Antibody mutations at a mixed surface of a bacterial elongation factor-like protein

This site on a bacterial translation elongation factor-like protein poses a problem of mixed chemistry. Its strands display phenylalanine and valine side chains, while the neighbouring loops carry arginines, amides and a histidine. An antibody must cover the nonpolar patch without leaving these polar groups short of partners. All structures and effects on binding described here are computed rather than measured.

Target sequence: MGRVVAFFRIPVVAVIKVARGARLKTGDAIRIKGHTTDLKLTVSSLQVNHQSVPEAGPRDEVGLKVPSRARRGDRVYLPPA

Starting antibody Fv: VH: EVQLVESGGGLIQPGGSLRLSCAASGLTISGEHMHWVRQAPGKGLEWVSVLDTKGKTNYADSVKGRFTISRNNSKNTLYLQMNSLRAEDTAIYYCARRSYTQLASWGQGTLVTVSS VL: DIQMTQSPSSVSASVGDRVTITCRASQGTDDELAWYQQKPGKAPQLLIYAATLLDSGVPPRFSGSGSGTDFTLTITSLQPEDFASYYCQQMDANSITTFGGGTKVEIK

This is the structural model for those sequences.
Amino acid sequence: MGRVVAFFRIPVVAVIKVARGARLKTGDAIRIKGHTTDLKLTVSSLQVNHQSVPEAGPRDEVGLKVPSRARRGDRVYLPPA
Amino acid sequence: EVQLVESGGGLIQPGGSLRLSCAASGLTISGEHMHWVRQAPGKGLEWVSVLDTKGKTNYADSVKGRFTISRNNSKNTLYLQMNSLRAEDTAIYYCARRSYTQLASWGQGTLVTVSS
Amino acid sequence: DIQMTQSPSSVSASVGDRVTITCRASQGTDDELAWYQQKPGKAPQLLIYAATLLDSGVPPRFSGSGSGTDFTLTITSLQPEDFASYYCQQMDANSITTFGGGTKVEIK
Repeated sequence: MGRVVAFFRIPVVAVIKVARGARLKTGDAIRIKGHTTDLKLTVSSLQVNHQSVPEAGPRDEVGLKVPSRARRGDRVYLPPA
Repeated sequence: EVQLVESGGGLIQPGGSLRLSCAASGLTISGEHMHWVRQAPGKGLEWVSVLDTKGKTNYADSVKGRFTISRNNSKNTLYLQMNSLRAEDTAIYYCARRSYTQLASWGQGTLVTVSS
Repeated sequence: DIQMTQSPSSVSASVGDRVTITCRASQGTDDELAWYQQKPGKAPQLLIYAATLLDSGVPPRFSGSGSGTDFTLTITSLQPEDFASYYCQQMDANSITTFGGGTKVEIK
């Protein structure tokens, strides 16, 4: 679980703050949902500190490619472990 | 860790040519949007050029037709070919890597001086 | 091309002061605005991205705010190591990049 803290329209990337106790890795199925947003995607790549990583941990700010605009405050739902 | 190291700067006369190199480690240059940015002595930052992952290029109007950005993937090295140099091209030249829509990694720069 | 108007061009301030730097874009940037710090003789370093997010290792006395065309960098409680030049930056869909004119922050 996490929430969107930024979106970049040109590369079509959302920046997600990963919640305490949560992890996110390449290949995970996630849902990003908010007032105007409902996106389902498989994580294809992750960036932490502007570097590609296979996995992001709790409290990381992680960039990920999304199919369309996400908005600040949108919530990220992860599958059960 | 990403490292970008520029080289090839020096003193050149107006009308001359020079090729700058930016050797990269900790990243694969062909997978990145790579930029050149310059800074004249005592002045601000001026964007020069970009080479994207698909080989598409763009240039500042001030250098179009004179400068060419390129890369050699096997050497993991970015280049800037500078032709028909002018005094106003005198600057420190930085290479930089795009992250999202900003330049997150920078080299330390190489000085080009164009003077008679 | 988008033009970036940055002000002031310089500021003199004392250690402990609040410093505010503004940047105005000629067109909307969708808050994809960055701030850079450049210390004398060094390459620029990313300070803030997405208008408000601090890059890794940046002290919390730095903050970014604003949206649309008007953006602000604030340093609360200026420290000796903060004497540097600061630049705002935007990038368009073709990766054409524009920097503000810069702001030099000096002690005194």

Numbering is sequential along each chain. Residues marked heavy or light are the antibody's, and all others are the target's. Each variant is built on and compared with the current lead, initially the starting antibody.

1. Light Asp31→Glu lengthens a CDR-L1 residue that has no steady contact with the target. The variant comes out ahead in the prediction and becomes the current lead. Light Glu31 forms a salt bridge with Arg72, probably because the extra methylene brings its carboxylate within reach, and light Glu32 gains a hydrogen bond to the Ile10 backbone.

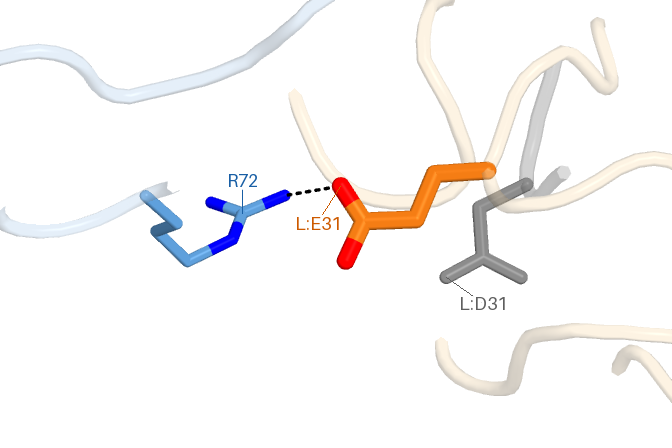
Light Asp31→Glu beside Arg72, with the old side chain gray, the new one orange and the target blue. In every panel, a dashed line is a polar contact in that particular model; the text follows the consensus of the predictions, so the two can differ.

2. Heavy Gln102→Leu, in CDR-H3, is paired with light Thr52→Asn, in CDR-L2. The original residues pack against Phe8 and hydrogen-bond to Arg72, respectively. This variant ranks better, and both mutations are carried forward. Each replacement keeps its predecessor's contact, while heavy Tyr100 trades Gln47 for Val15. Leucine may suit an aromatic neighbour better than glutamine does, but neither mutation can be credited separately.

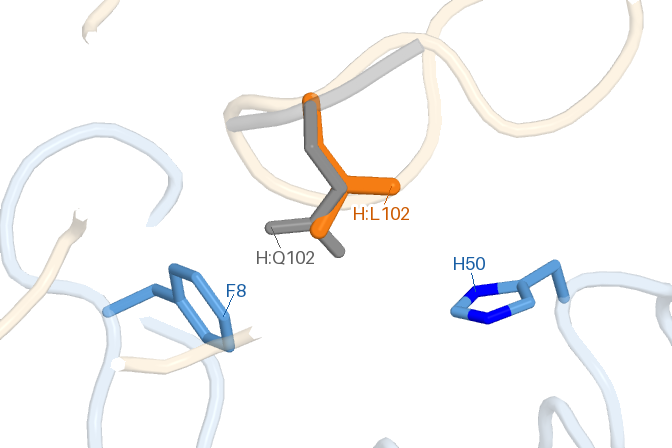
Heavy Gln102→Leu near Phe8 and His50.

3. Light Asp55→Phe replaces a CDR-L2 carboxylate that hydrogen-bonds to His50. The variant falls far behind in the prediction. The ring rests against Asn49 and His50, but the hydrogen bond is gone and heavy Thr101 loses Pro11. Nonpolar packing seems a poor substitute for a polar partner here.

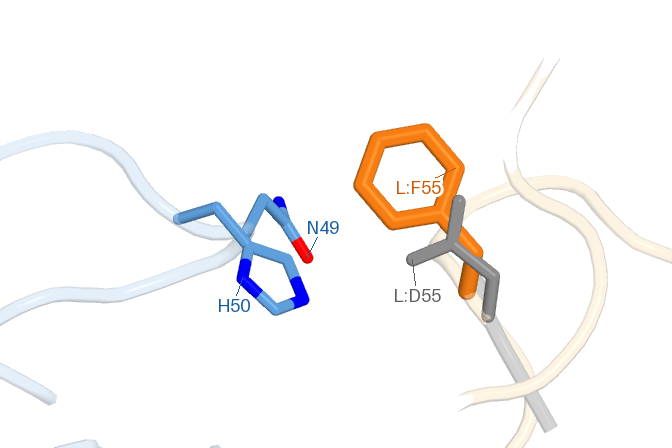
Light Asp55→Phe with Asn49 and His50.

4. Light Ala50→Ile enlarges a CDR-L2 residue that lies against Phe8 and hydrogen-bonds through its backbone to Arg72. The result ranks far worse. Isoleucine touches Ala6 and Phe8, but the Arg72 bond disappears, as do the heavy Ser99 hydrogen bond and heavy Tyr100 packing at His50. The branched side chain probably forces the surfaces out of register.

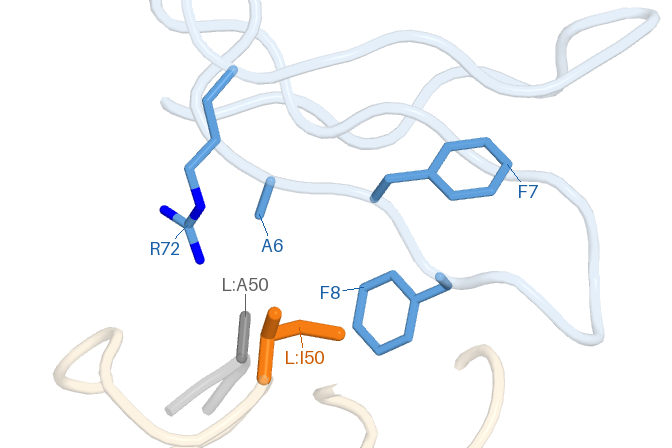
Light Ala50→Ile among Ala6, Phe7, Phe8 and Arg72.

5. Heavy Arg97→Tyr and heavy Tyr100→Asp alter CDR-H3 together. The arginine hydrogen-bonds to the His50 backbone, while the tyrosine packs against Phe8, Val13, Val15, His50 and Gly63 and bonds to the Gly63 backbone. The pair ranks far worse, and no reliable binding geometry emerges. A carboxylate would be costly to bury in that largely nonpolar patch, although either mutation could be responsible.

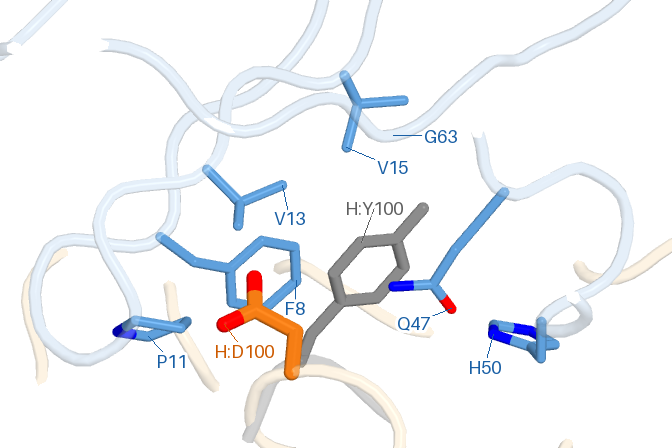
Heavy Tyr100→Asp, overlaid on the current lead's pose, near Phe8, Val13, Val15, His50 and Gly63.

6. Heavy Ala104→Pro changes a CDR-H3 residue packed against His50, and the accompanying light Thr29→Val changes a CDR-L1 residue that only grazes Arg9. In the prediction, this variant comes out well behind. Both positions keep their contacts, yet heavy Ser99 loses its hold on His50. Proline may distort the loop, though its effect is not isolated.

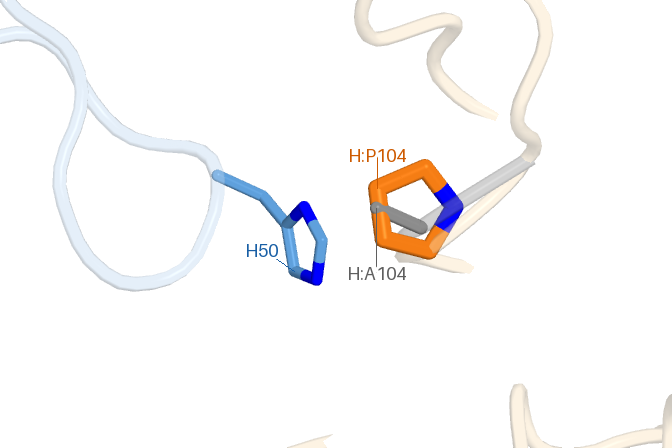
Heavy Ala104→Pro beside His50.

7. Light Thr29→Ser removes a methyl group from the residue skirting Arg9. The ranking is essentially unchanged, and the current lead stays. Serine remains just as marginal, and light Glu32 loses its bond to the Ile10 backbone, suggesting that neither the methyl nor that bond is critical.

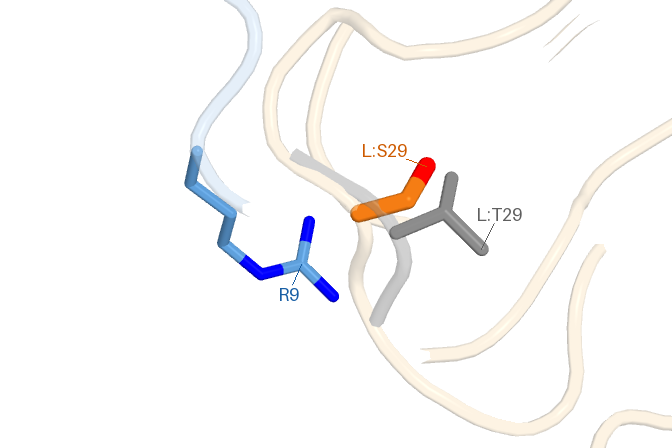
Light Thr29→Ser near Arg9.

8. Light Ala50→Val and light Asn52→Asp modify residues that both hydrogen-bond to Arg72, the alanine also touching Phe8. The combination ranks far worse and cannot be placed on the target with confidence. Aspartate might be expected to suit an arginine, and the earlier isoleucine result points to crowding by valine, but the two effects cannot be separated.

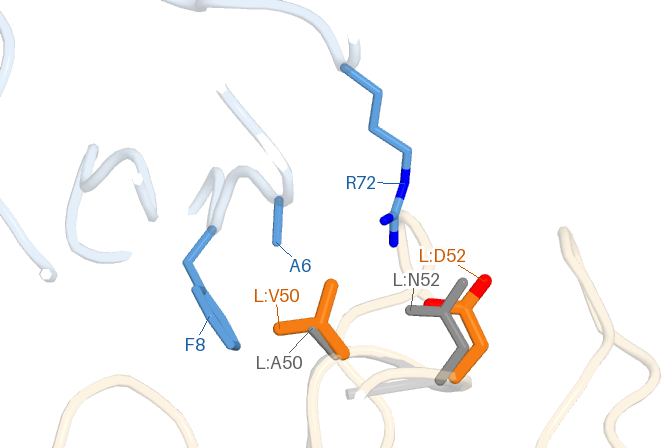
Light Ala50→Val and light Asn52→Asp, superimposed on the current lead's pose, with Ala6, Phe8 and Arg72.

9. Heavy Ser99→Gly removes a CDR-H3 side chain that both packs against His50 and hydrogen-bonds to it. The prediction puts this variant far behind. Glycine makes no persistent contact, and heavy Leu102 slips off Phe8. The missing hydroxyl is the likely cause, perhaps compounded by a more flexible loop.

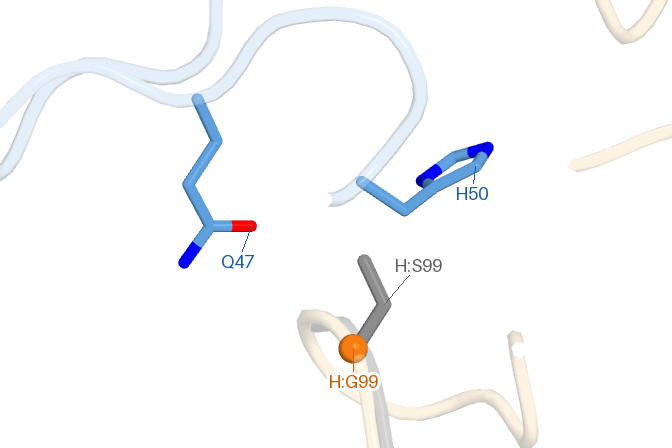
Heavy Ser99→Gly near Gln47 and His50.

10. Heavy Thr101→Arg is combined with light Tyr49→Asn. The CDR-H3 threonine sits against Phe8, Ile10 and Pro11, while the framework tyrosine contacts Phe8 and His50 and hydrogen-bonds to Glu61. This variant ranks far worse, with no dependable pose. Either mutation could be at fault, since one brings a long cation to a nonpolar spot and the other removes a bridging ring.

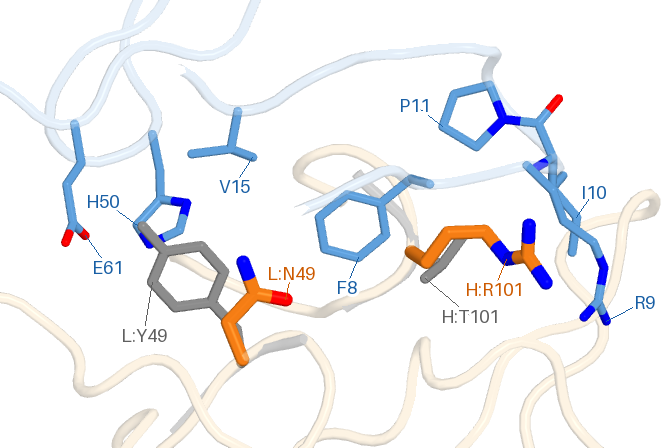
Heavy Thr101→Arg and light Tyr49→Asn, laid onto the current lead's pose, around Phe8, Ile10, Pro11, His50 and Glu61.

11. Heavy Tyr100→Val shortens the residue that spans Phe8, Val13, Val15, His50 and Gly63. It comes out far behind in the prediction. Valine touches Phe8, Pro11 and Val13, but misses the other partners and cannot hydrogen-bond to the Gly63 backbone. Hydrophobicity alone appears insufficient without tyrosine's reach and hydroxyl.

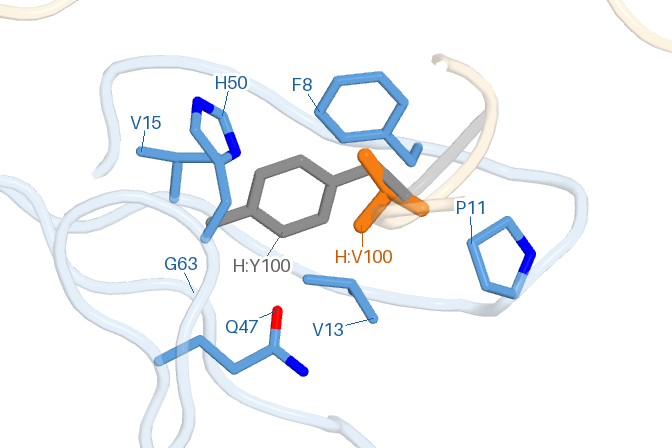
Heavy Tyr100→Val with Phe8, Pro11, Val13, Val15, His50 and Gly63.

12. Heavy Leu102→Tyr puts a ring where leucine packs against Phe8. The variant ranks much worse. The tyrosine keeps Phe8 and adds packing and a hydrogen bond at His50, but heavy Ser99 loses those same interactions with the histidine. The larger residue seems to displace a better-placed partner.

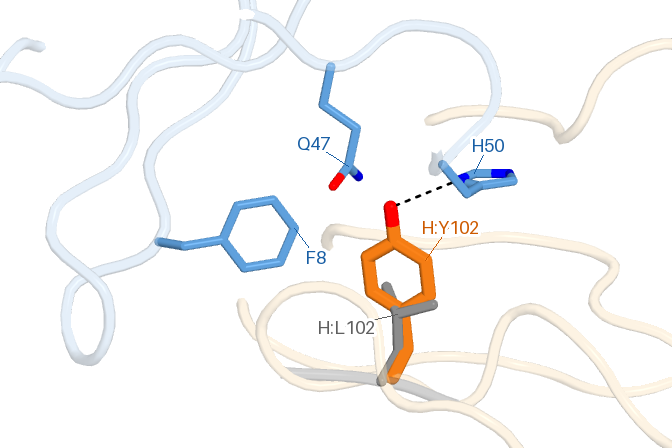
Heavy Leu102→Tyr near Phe8, Gln47 and His50.

13. Heavy Thr101→Phe introduces an aromatic residue where threonine meets Phe8, Ile10 and Pro11. The predicted outcome leaves it far behind, and its placement on the target is uncertain. No contacts can be interpreted, but together with the arginine variant this suggests a space too tight for large side chains.

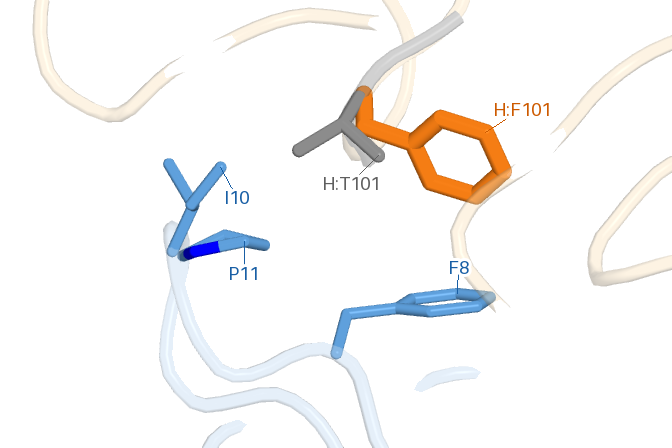
Heavy Thr101→Phe, with Phe8, Ile10 and Pro11 drawn.

14. Light Ala93→Glu extends a CDR-L3 residue that scarcely reaches Ile10. The variant comes out about level in the prediction and is not retained. Glutamate packs against Ile10 without forming a salt bridge, while heavy Leu102 loses Phe8. This peripheral position appears to accommodate the longer side chain without profiting from it.

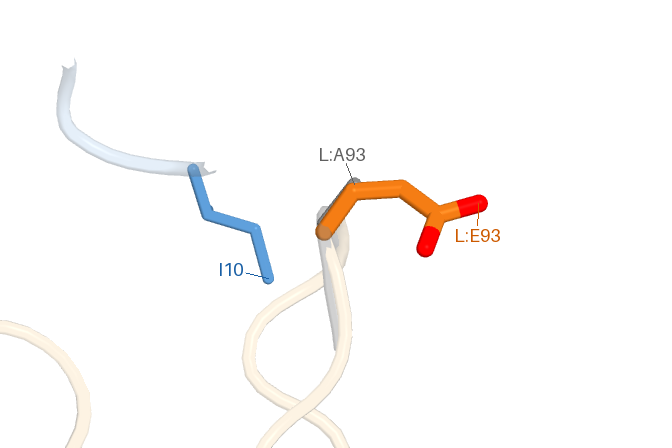
Light Ala93→Glu beside Ile10.

15. Light Asp55→Gln exchanges the carboxylate bonded to His50 for a neutral amide. It ranks about the same, so aspartate stays. Glutamine hydrogen-bonds to both His50 and Asn49, while light Glu32 loses its salt bridge with Arg9. Set against the phenylalanine variant, this suggests that hydrogen bonding matters more here than charge.

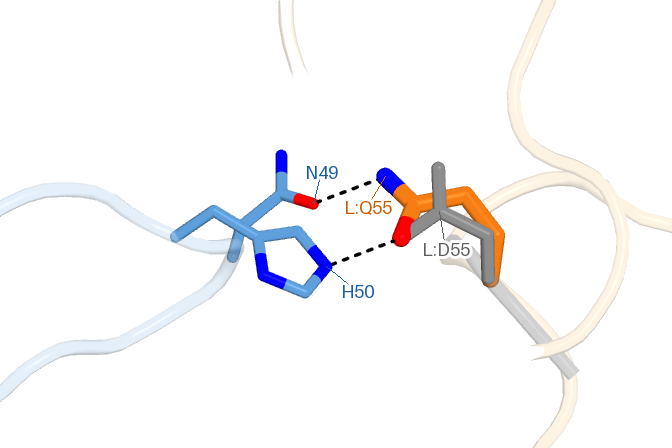
Light Asp55→Gln with Asn49 and His50.

16. Light Thr29→Ile places a larger, nonpolar residue where threonine brushes Arg9. This variant ranks better and becomes the current lead. Isoleucine still hardly meets Arg9, and the salt bridges from light Glu31 to Arg72 and light Glu32 to Arg9 are lost, so the contacts do not explain the gain. An effect on the shape of CDR-L1 is possible.

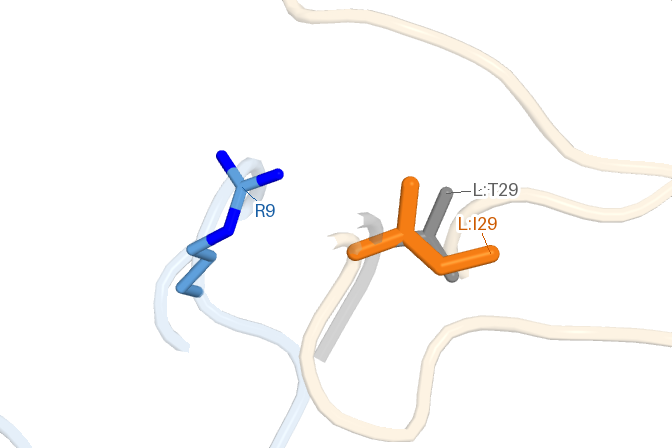
Light Thr29→Ile near Arg9.

17. Light Asp55→Gly deletes the side chain that hydrogen-bonds to His50. The variant lands far behind in the prediction. Glycine has no lasting contact, and new packing of heavy Leu102 against His50 does not compensate. The results at this position are all consistent with a need for a hydrogen bond to the histidine.

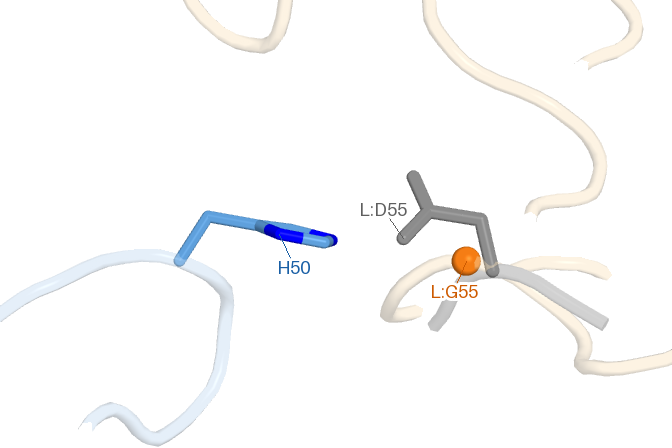
Light Asp55→Gly beside His50.

The best design overall is variant 16, which carries heavy Gln102→Leu, light Thr29→Ile, light Asp31→Glu and light Thr52→Asn. It ranks far better than the starting antibody, and its interface is predicted with confidence.

Final sequence: VH: EVQLVESGGGLIQPGGSLRLSCAASGLTISGEHMHWVRQAPGKGLEWVSVLDTKGKTNYADSVKGRFTISRNNSKNTLYLQMNSLRAEDTAIYYCARRSYTLLASWGQGTLVTVSS VL: DIQMTQSPSSVSASVGDRVTITCRASQGIDEELAWYQQKPGKAPQLLIYAANLLDSGVPPRFSGSGSGTDFTLTITSLQPEDFASYYCQQMDANSITTFGGGTKVEIK

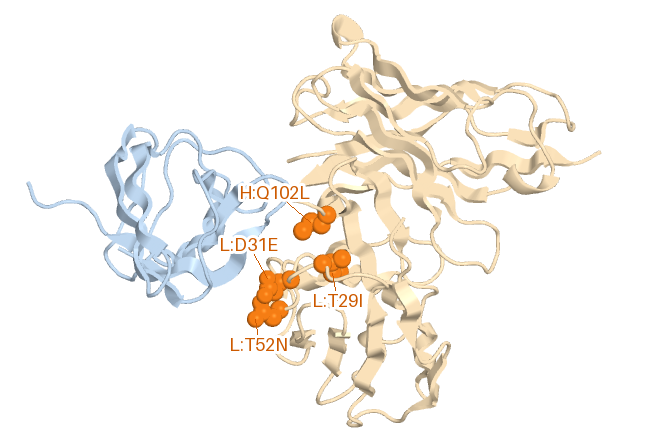
The final complex, with the target pale blue, the antibody pale orange and the mutated side chains as orange spheres.

The predictions favor an interface organized around Phe8 and His50. Heavy Tyr100 and light Tyr49 each touch both, with their hydroxyls placed to bond to the Gly63 backbone and Glu61, respectively. His50 is best served by polar partners: serine at heavy 99 and aspartate or glutamine at light 55, with heavy Arg97 bonding to its backbone. Around Phe8, the favored side chains are modest in size: alanine at light 50, threonine at heavy 101 and leucine at heavy 102. At the rim, light Asp30 pairs with Arg9 and Arg69, and light Asn52 bonds to Arg72. Glutamate at light 31 and isoleucine at light 29 are also preferred, although neither makes a firm contact in the final model.

The predictions argue against adding bulk beside Phe8, shortening heavy Tyr100 or removing hydrogen bonds to His50, and more tentatively against proline at heavy 104. On this surface, a new contact seems worthwhile only if it leaves the central ones in place.